The binder covers a patch of the chemotaxis protein CheW where strands, helical segments and loops bring nonpolar side chains together with several polar and charged ones.

Target sequence: MSENYDNKTRDGAIETGKADDEEEDLLVSQLNMDISNQFVVFSVADEEYGVPILAVQEIISLPNLTRIPGVPKYIPGIINLRGNIIPLYELRIKFKLEKEELDSNTIVIIAETGDENSSRTVGFIVDSVSDVLSITPENLSEKPEFSKNVDARFIEKIGKVGNRMIIIINLTDFFSESEQSVLDNVIQ

Starting minibinder, 68 residues: MLRLIVKEIEAENGKIFDAIYRSDDGRGTLEIYREDGALLFHEDYNEDLPDEKVEREFAAKVEKFVNQ

Predicted complex (target, then binder):
């Protein structure tokens, strides 16, 4: 009989034919790899925010920005991404935080907002993107009211992973009807 | 900077897949997910792939799972 090459003693057992620990580890790995639990985590000022990875199309550096006069301050303009006109949304301004200058190092998260009846692709201008993080449902909780700077309308849930508190953004109801009208006019 | 490309791919037979490419520090990772969220394919690259190659890899890997 062939000897097993990997006589590891991690569990102190030599039962290579039994895979109970391996099967449990594989199941836990599959749960952690569930795409519906993955979030793109980013920063605006001193807070970390998250959006579901499946709502994101891509993350880019700010390309040439076309400014649009006569719109709210939180819409600095539009970009042309491979023929698609995408309005930009400056989260710092929307959250009533101090403005930062936009430049070629500015990070834009291209994401889908709304629901199946009124979806819209927008570019969120953020301070930085941290990582893609798995946040399982047991680590998501209902939002409390924490910050004067972030209206509860923009918050879906609060995620906690280790010492990190991540504000999950409500992309479905992110834009009011009046904001949708402004965005429609910017694209035209 | 984290580079991320996420694409929903509908195969000819109507099956839906989610394809994710990400790279950080000049190394890429490509993953294909079944519609229920289960991971079907994972590959690490020693380089960051250009957009055109990412799109070709998405299509090729999804094709492998269309009939499964």
């Amino acid at each position: 009989m062939s000897e097993n090459y990997d006589n590891k003693t991690r569990d102190g057992a030599i039962e290579t034919g039994k895979a109970d620990d391996e099967e449990e580890d594989l199941l836990v790995s599959q749960l952690n790899m569930d795409i519906s639990n993955q979030f793109v985590v980013f920063s605006v000022a001193d807070e970390e925010y998250g959006v579901p990875i499946l709502a994101v199309q891509e993350i880019i550096s700010l390309p040439n920005l076309t400014r649009i006069p006569g719109v709210p301050k939180y819409i600095p303009g539009i970009i042309n991404l491979r023929g698609n006109i995408i309005p930009l949304y400056e989260l710092r301004i929307k959250f009533k935080l101090e403005k930062e200058e936009l430049d070629s190092n500015t990070i834009v998260i291209i994401a889908e907002t709304g629901d199946e009846n009124s979806s819209r692709t927008v570019g969120f201008i953020v301070d930085s993107v941290s990582d893609v993080l798995s946040i399982t449902p047991e680590n998501l909780s209902e939002k409390p009211e924490f910050s004067k700077n972030v209206d509860a309308r923009f918050i879906e849930k609060i995620g906690k992973v280790g010492n990190r508190m991540i504000i999950i953004i409500n992309l479905t109801d992110f834009f009011s009807e009046s904001e949708q009208s402004v965005l429609d006019n910017v694209i035209q | 900077m984290l580079r991320l490309i996420v694409k929903e791919i509908e195969a000819e037979n109507g099956k839906i897949f989610d394809a994710i490419y990400r790279s950080d520090d000049g190394r890429g990772t490509l993953e294909i997910y079944r519609e229920d969220g289960a991971l079907l394919f994972h590959e690490d690259y020693n380089e960051d792939l250009p957009d055109e190659k990412v799109e070709r890899e998405f299509a090729a890997k999804v094709e492998k799972f269309v009939n499964q």

The binder's first strand pairs with a target strand through backbone hydrogen bonds, while its neighboring strands and loops cover the surrounding surface. All structures and binding effects here are computed, not measured. Each candidate is compared with the baseline, the best design so far, and its substitutions carry forward only if it becomes the new baseline.

## Position 36

Q: Binder loop residue D36 grazes target D34. Does D to S at position 36 leave binding intact?

A: Yes, predicted binding is essentially untouched. The binder shifts, and serine grazes the same residue. Removing a negative charge near another seems to matter little at so slight a contact.

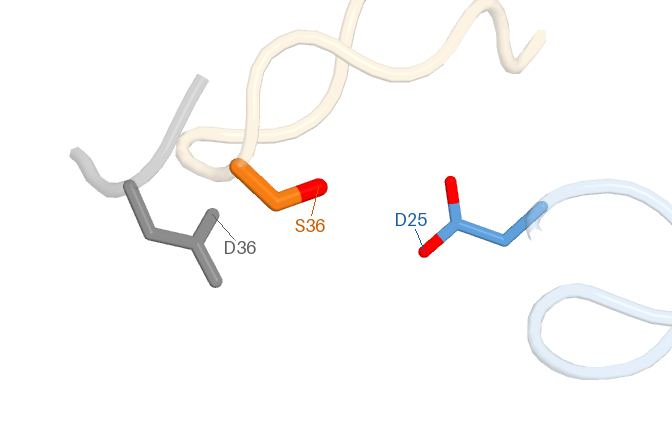
D to S at position 36, with the old side chain in gray, the new one in orange and target D25 in blue. Each close-up shows one of several predicted models, with close polar atoms joined by dashes; the text goes by what most predictions agree on, which may be fewer bonds.

## Positions 20 and 33

Q: Binder strand residue I20 rests against target I35 and I53. On the next strand, Y33 contacts target I35 and hydrogen-bonds to target Q38. In what direction, if any, would I to V at position 20 plus Y to L at position 33 move binding?

A: Sharply downward, in the prediction. No reliable bound arrangement emerges, so new contacts cannot be read. Both side chains shrink and leucine lacks tyrosine's hydroxyl, but this candidate cannot separate those effects.

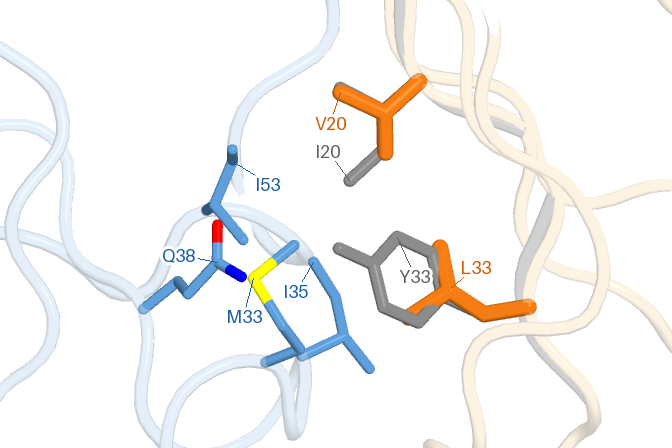
I to V at position 20 and Y to L at position 33, overlaid on the earlier pose, with target M33, I35, Q38 and I53.

## Positions 1 and 18

Q: The binder's terminal M1 lies against target I60 and I107, and its second-strand D18 against target L54. Does M to H at position 1 with D to H at position 18 make a weaker or stronger partner?

A: Stronger, the modelling suggests, and this becomes the baseline. In a shifted pose, H1 hydrogen-bonds to target S61 and H18 keeps the contact with target L54. The new bond may help, as may removing a charge beside leucine.

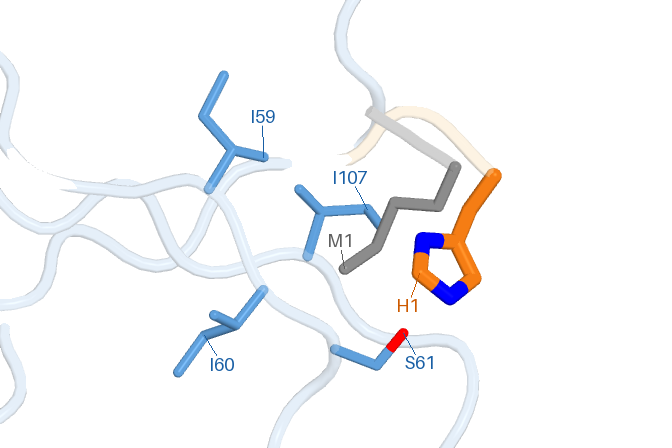
M to H at position 1, with target I59, I60, S61 and I107.

## Positions 6 and 36

Q: Binder V6, on the first strand, touches target V56 and shares a backbone hydrogen bond with target Q57. Binder D36 now has no lasting contact. Do V to E at position 6 and D to S at position 36 raise binding?

A: They don't; they greatly lower predicted binding. The binder moves, with E6 keeping the backbone bond but meeting target L54, and S36 brushing target D34. Since the serine alone is neutral in the starting design, the likely cost is glutamate's charge among nonpolar residues.

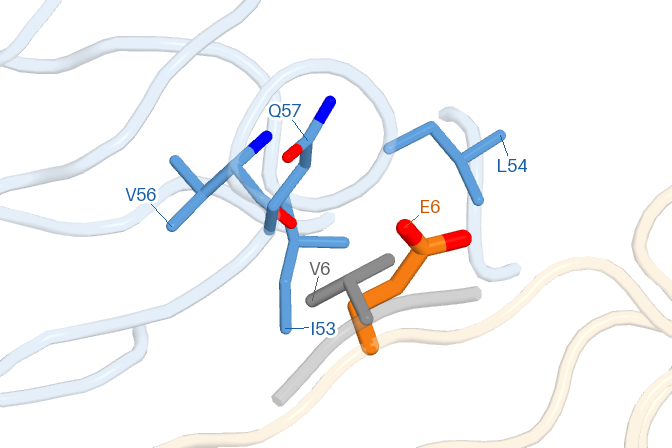
V to E at position 6, with target I53, L54, V56 and Q57.

## Positions 6 and 40

Q: Binder V6 contacts target V56 and Q57, while L40, on the binder's fourth strand, has no steady partner. Is binding preserved with V to I at position 6 and L to M at position 40?

A: No, it is predicted to be much reduced. I6 keeps valine's contacts and adds target I53 as the pose shifts. Its extra bulk may strain the strand pairing, but the contacts show no clear defect, and the methionine could contribute.

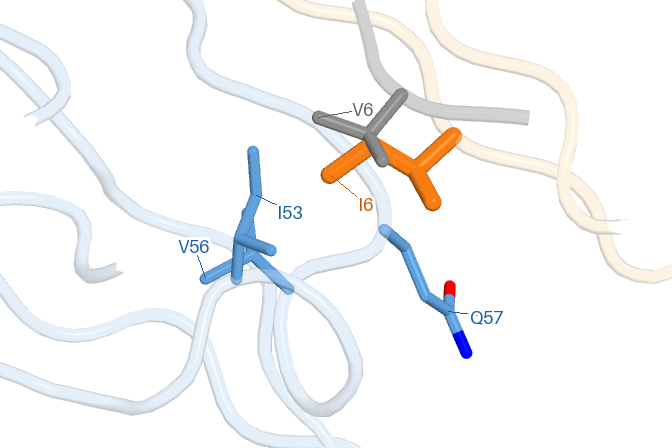
V to I at position 6, with target I53, V56 and Q57.

## Positions 36 and 44

Q: Binder D36 has no stable contact, while fourth-strand D44 forms a salt bridge with target R10. Which direction does binding move with D to S at position 36 and D to E at position 44?

A: Nowhere; computed binding stays flat. The pose changes, S36 skims target D34, and E44 loses hold of target R10. That salt bridge appears dispensable.

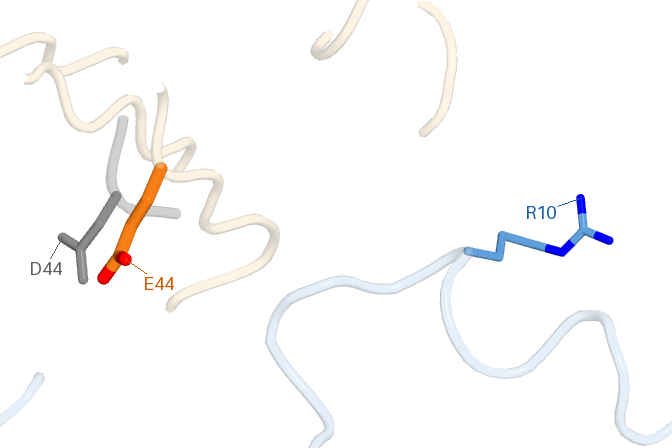
D to E at position 44, with target R10.

## Position 2

Q: Binder loop residue L2 leans on target V129. Does L to I at position 2 leave binding intact?

A: Yes, modelled binding is about the same. Isoleucine reaches target V129 despite a shift in pose, suggesting that either shape supplies enough nonpolar surface.

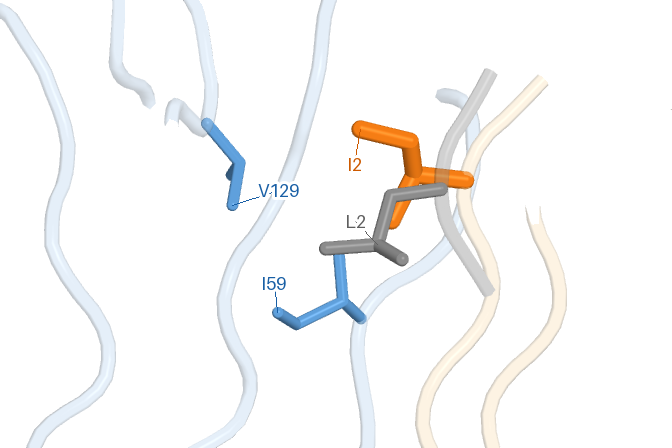
L to I at position 2, with target I59 and V129.

## Position 20

Q: Binder I20 sits against target I35 and I53. In what direction, if any, would I to V at position 20 alone move binding?

A: Upward, by prediction, and valine joins the baseline. V20 only grazes those isoleucines, but the binder resettles and its H18 gains contact with target I35. The smaller side chain may allow a better overall fit. This also points to Y to L at position 33 as the likelier problem in the earlier pair, though the baseline differs.

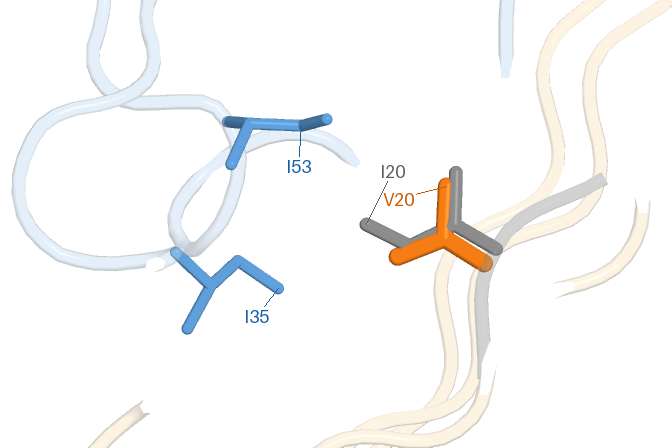
I to V at position 20, with target I35 and I53.

## Positions 2 and 4

Q: Binder L2 now touches target V129 and D131. First-strand L4 nestles against target I53 and I59, with a backbone hydrogen bond to the latter. Does L to V at position 2 with L to I at position 4 make a weaker or stronger partner?

A: Much weaker, according to the model. The binder shifts, V2 loses target D131 and I4 loses target I53, although the backbone bond survives. Side chains that branch nearer the backbone may lack leucine's reach, but neither substitution is isolated.

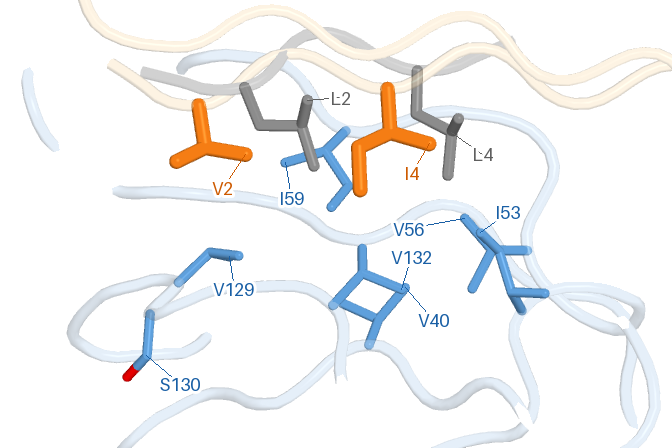
L to V at position 2 and L to I at position 4, with target residues including I53, I59 and V129.

## Position 39

Q: Binder loop residue L39 rests on target M33. Does L to M at position 39 raise binding?

A: It doesn't; predicted binding is flat. Methionine keeps the contact, probably because it is similarly sized and also nonpolar.

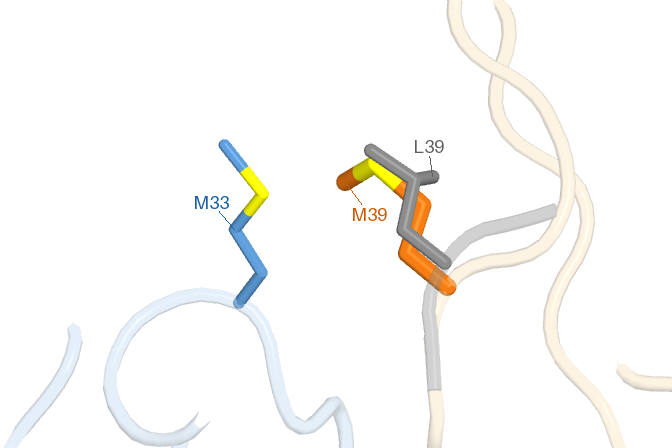
L to M at position 39, with target M33.

## Position 20 again

Q: Binder V20 lightly touches target I35 and I53. Is binding preserved with V to E at position 20?

A: No, computed binding falls steeply. In an altered pose, E20 presses against target I53. Its carboxylate probably gives up water there without finding a compensating polar partner.

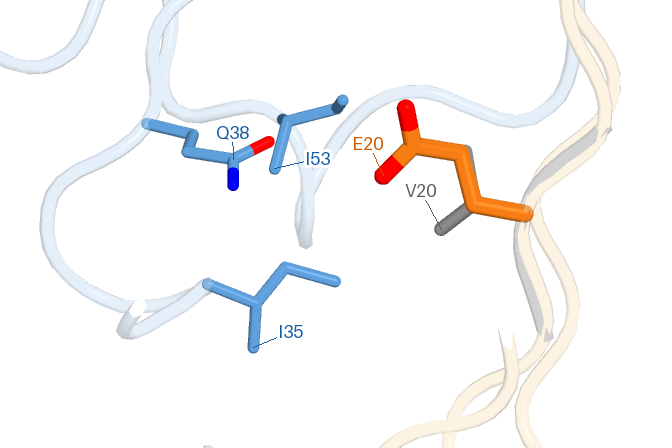
V to E at position 20, with the old binder overlaid on the new pose beside target I35, Q38 and I53.

## Position 33

Q: Binder Y33 lies on target I35 and hydrogen-bonds to target Q38. Which direction does binding move with Y to I at position 33?

A: Downward, by a large predicted margin. I33 touches target M33 and I35, but the bond to target Q38 disappears, as does the backbone bond between binder G37 and target I35. Binder D51 also comes near the like-charged target E58. Nonpolar contact alone seems unable to replace tyrosine's ring and hydroxyl.

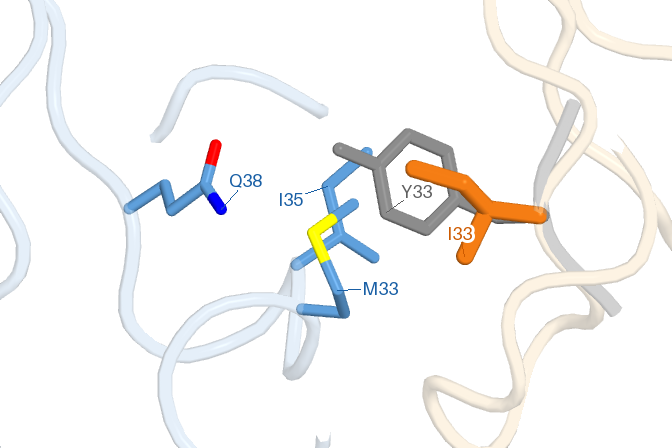
Y to I at position 33, with target M33, I35 and Q38.

## Position 39 again

Q: Binder L39 contacts target M33. Does L to I at position 39 leave binding intact?

A: Yes, the prediction is essentially unchanged. Isoleucine meets target M33 as leucine and methionine do, so this loop contact seems undemanding about shape.

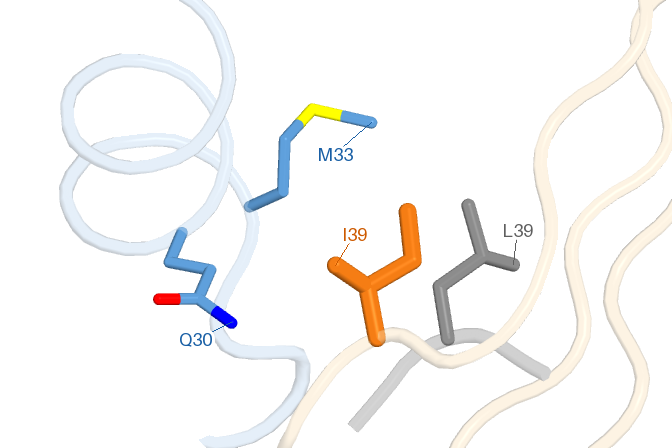
L to I at position 39, with target Q30 and M33.

## Positions 4 and 22

Q: Binder L4 contacts target I53 and I59, while second-strand R22 touches target V132 and hydrogen-bonds to target Q38. In what direction, if any, would L to V at position 4 and R to V at position 22 move binding?

A: Far downward, as modelled. V4 retains leucine's partners, and V22 keeps target V132 but loses the bond to target Q38. Binder H18 and G37 both lose contact with target I35. Arginine may help anchor that side of the interface, though either substitution could be responsible.

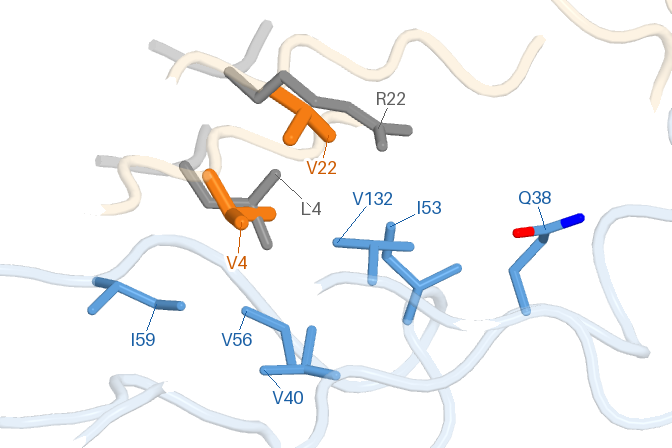
L to V at position 4 and R to V at position 22, with target residues including Q38, I53, I59 and V132.

## Position 51

Q: Binder helix residue D51 just reaches target R82. Does D to Y at position 51 make a weaker or stronger partner?

A: Stronger, by prediction, and tyrosine enters the baseline. Y51 lies against target E58 and R82, hydrogen-bonding to the arginine, while binder I5 gains contact with target E58. The benefit plausibly comes from the ring's broad surface, the new bond and the removal of a negative charge near glutamate.

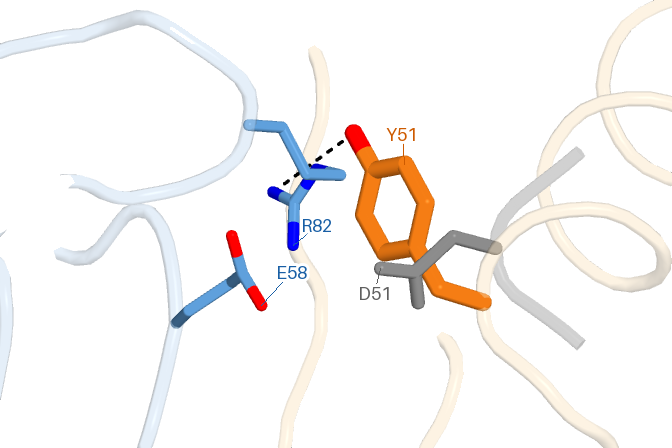
D to Y at position 51, with target E58 and R82.

## Positions 4 and 5

Q: Binder L4 fits against target I53 and I59, and its neighbor I5 against target E58. Is binding preserved with L to Y at position 4 and I to K at position 5?

A: No, predicted binding is severely reduced, and the binder cannot be placed with confidence. Lysine could in principle suit glutamate, so crowding by tyrosine is a plausible cause, but there are no contacts to confirm it.

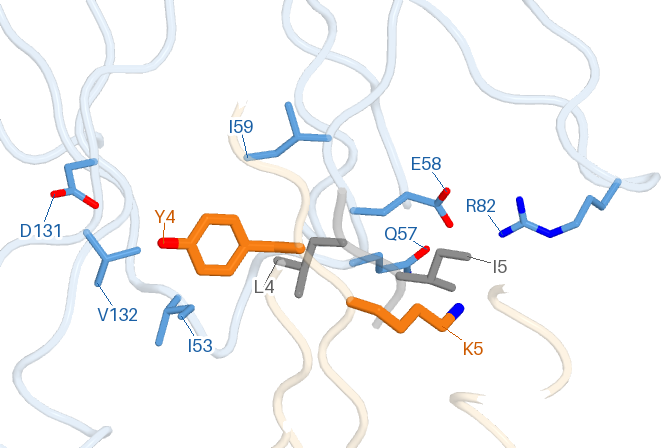
L to Y at position 4 and I to K at position 5, with target residues including I53, E58 and I59.

## Position 5

Q: Binder I5 touches target E58. Does I to T at position 5 raise binding?

A: It doesn't; computed binding stays level. T5 keeps the contact, although binder Y51 loses target E58 and binder L39 loses target M33. Threonine's polarity may offset those losses, or they may cost little.

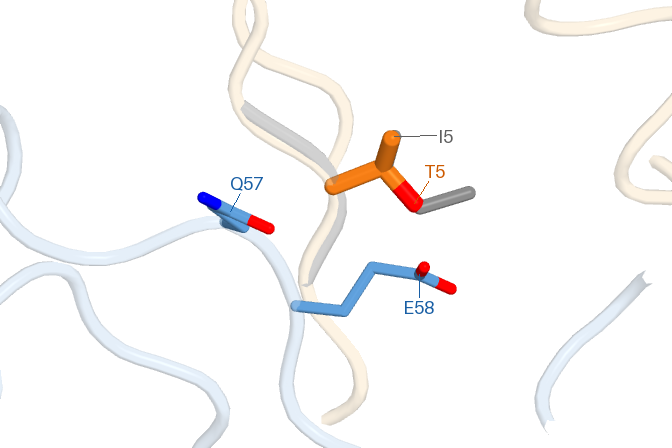
I to T at position 5, with target Q57 and E58.

## What the predictions favor

The best design carries M to H at position 1, D to H at position 18, I to V at position 20 and D to Y at position 51. Its interface is confidently modelled, and it is predicted to bind far better than the start.

Final sequence: HLRLIVKEIEAENGKIFHAVYRSDDGRGTLEIYREDGALLFHEDYNEDLPYEKVEREFAAKVEKFVNQ

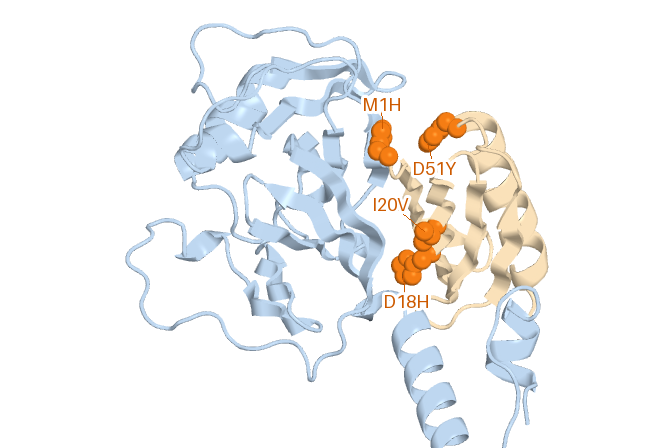
The final complex, with the target pale blue, the binder pale orange and side chains that differ from the start as orange spheres.

The predictions favor a binder strand paired with target Q57 and I59, carrying leucine at position 4 and valine at position 6. They also favor binder Y33 and R22, which combine nonpolar contact with hydrogen bonds to target Q38, and a backbone bond from binder G37 to target I35. Every candidate altering position 4, 6, 22 or 33 fares much worse, although only position 33 is tested alone.

Around that core, the preferred binder has a small nonpolar valine at position 20, a tyrosine at position 51 facing target E58 and R82, and histidines at positions 1 and 18, supported only as a pair. Positions 2 and 39 accept nonpolar side chains of leucine's size, and positions 5, 36 and 44 tolerate the modest substitutions tried. The predictions argue against negative charge at positions 6 and 20, beside the target's nonpolar patch, and against reshaping the side chains at positions 4 and 6 or giving up the hydrogen bonds to target Q38.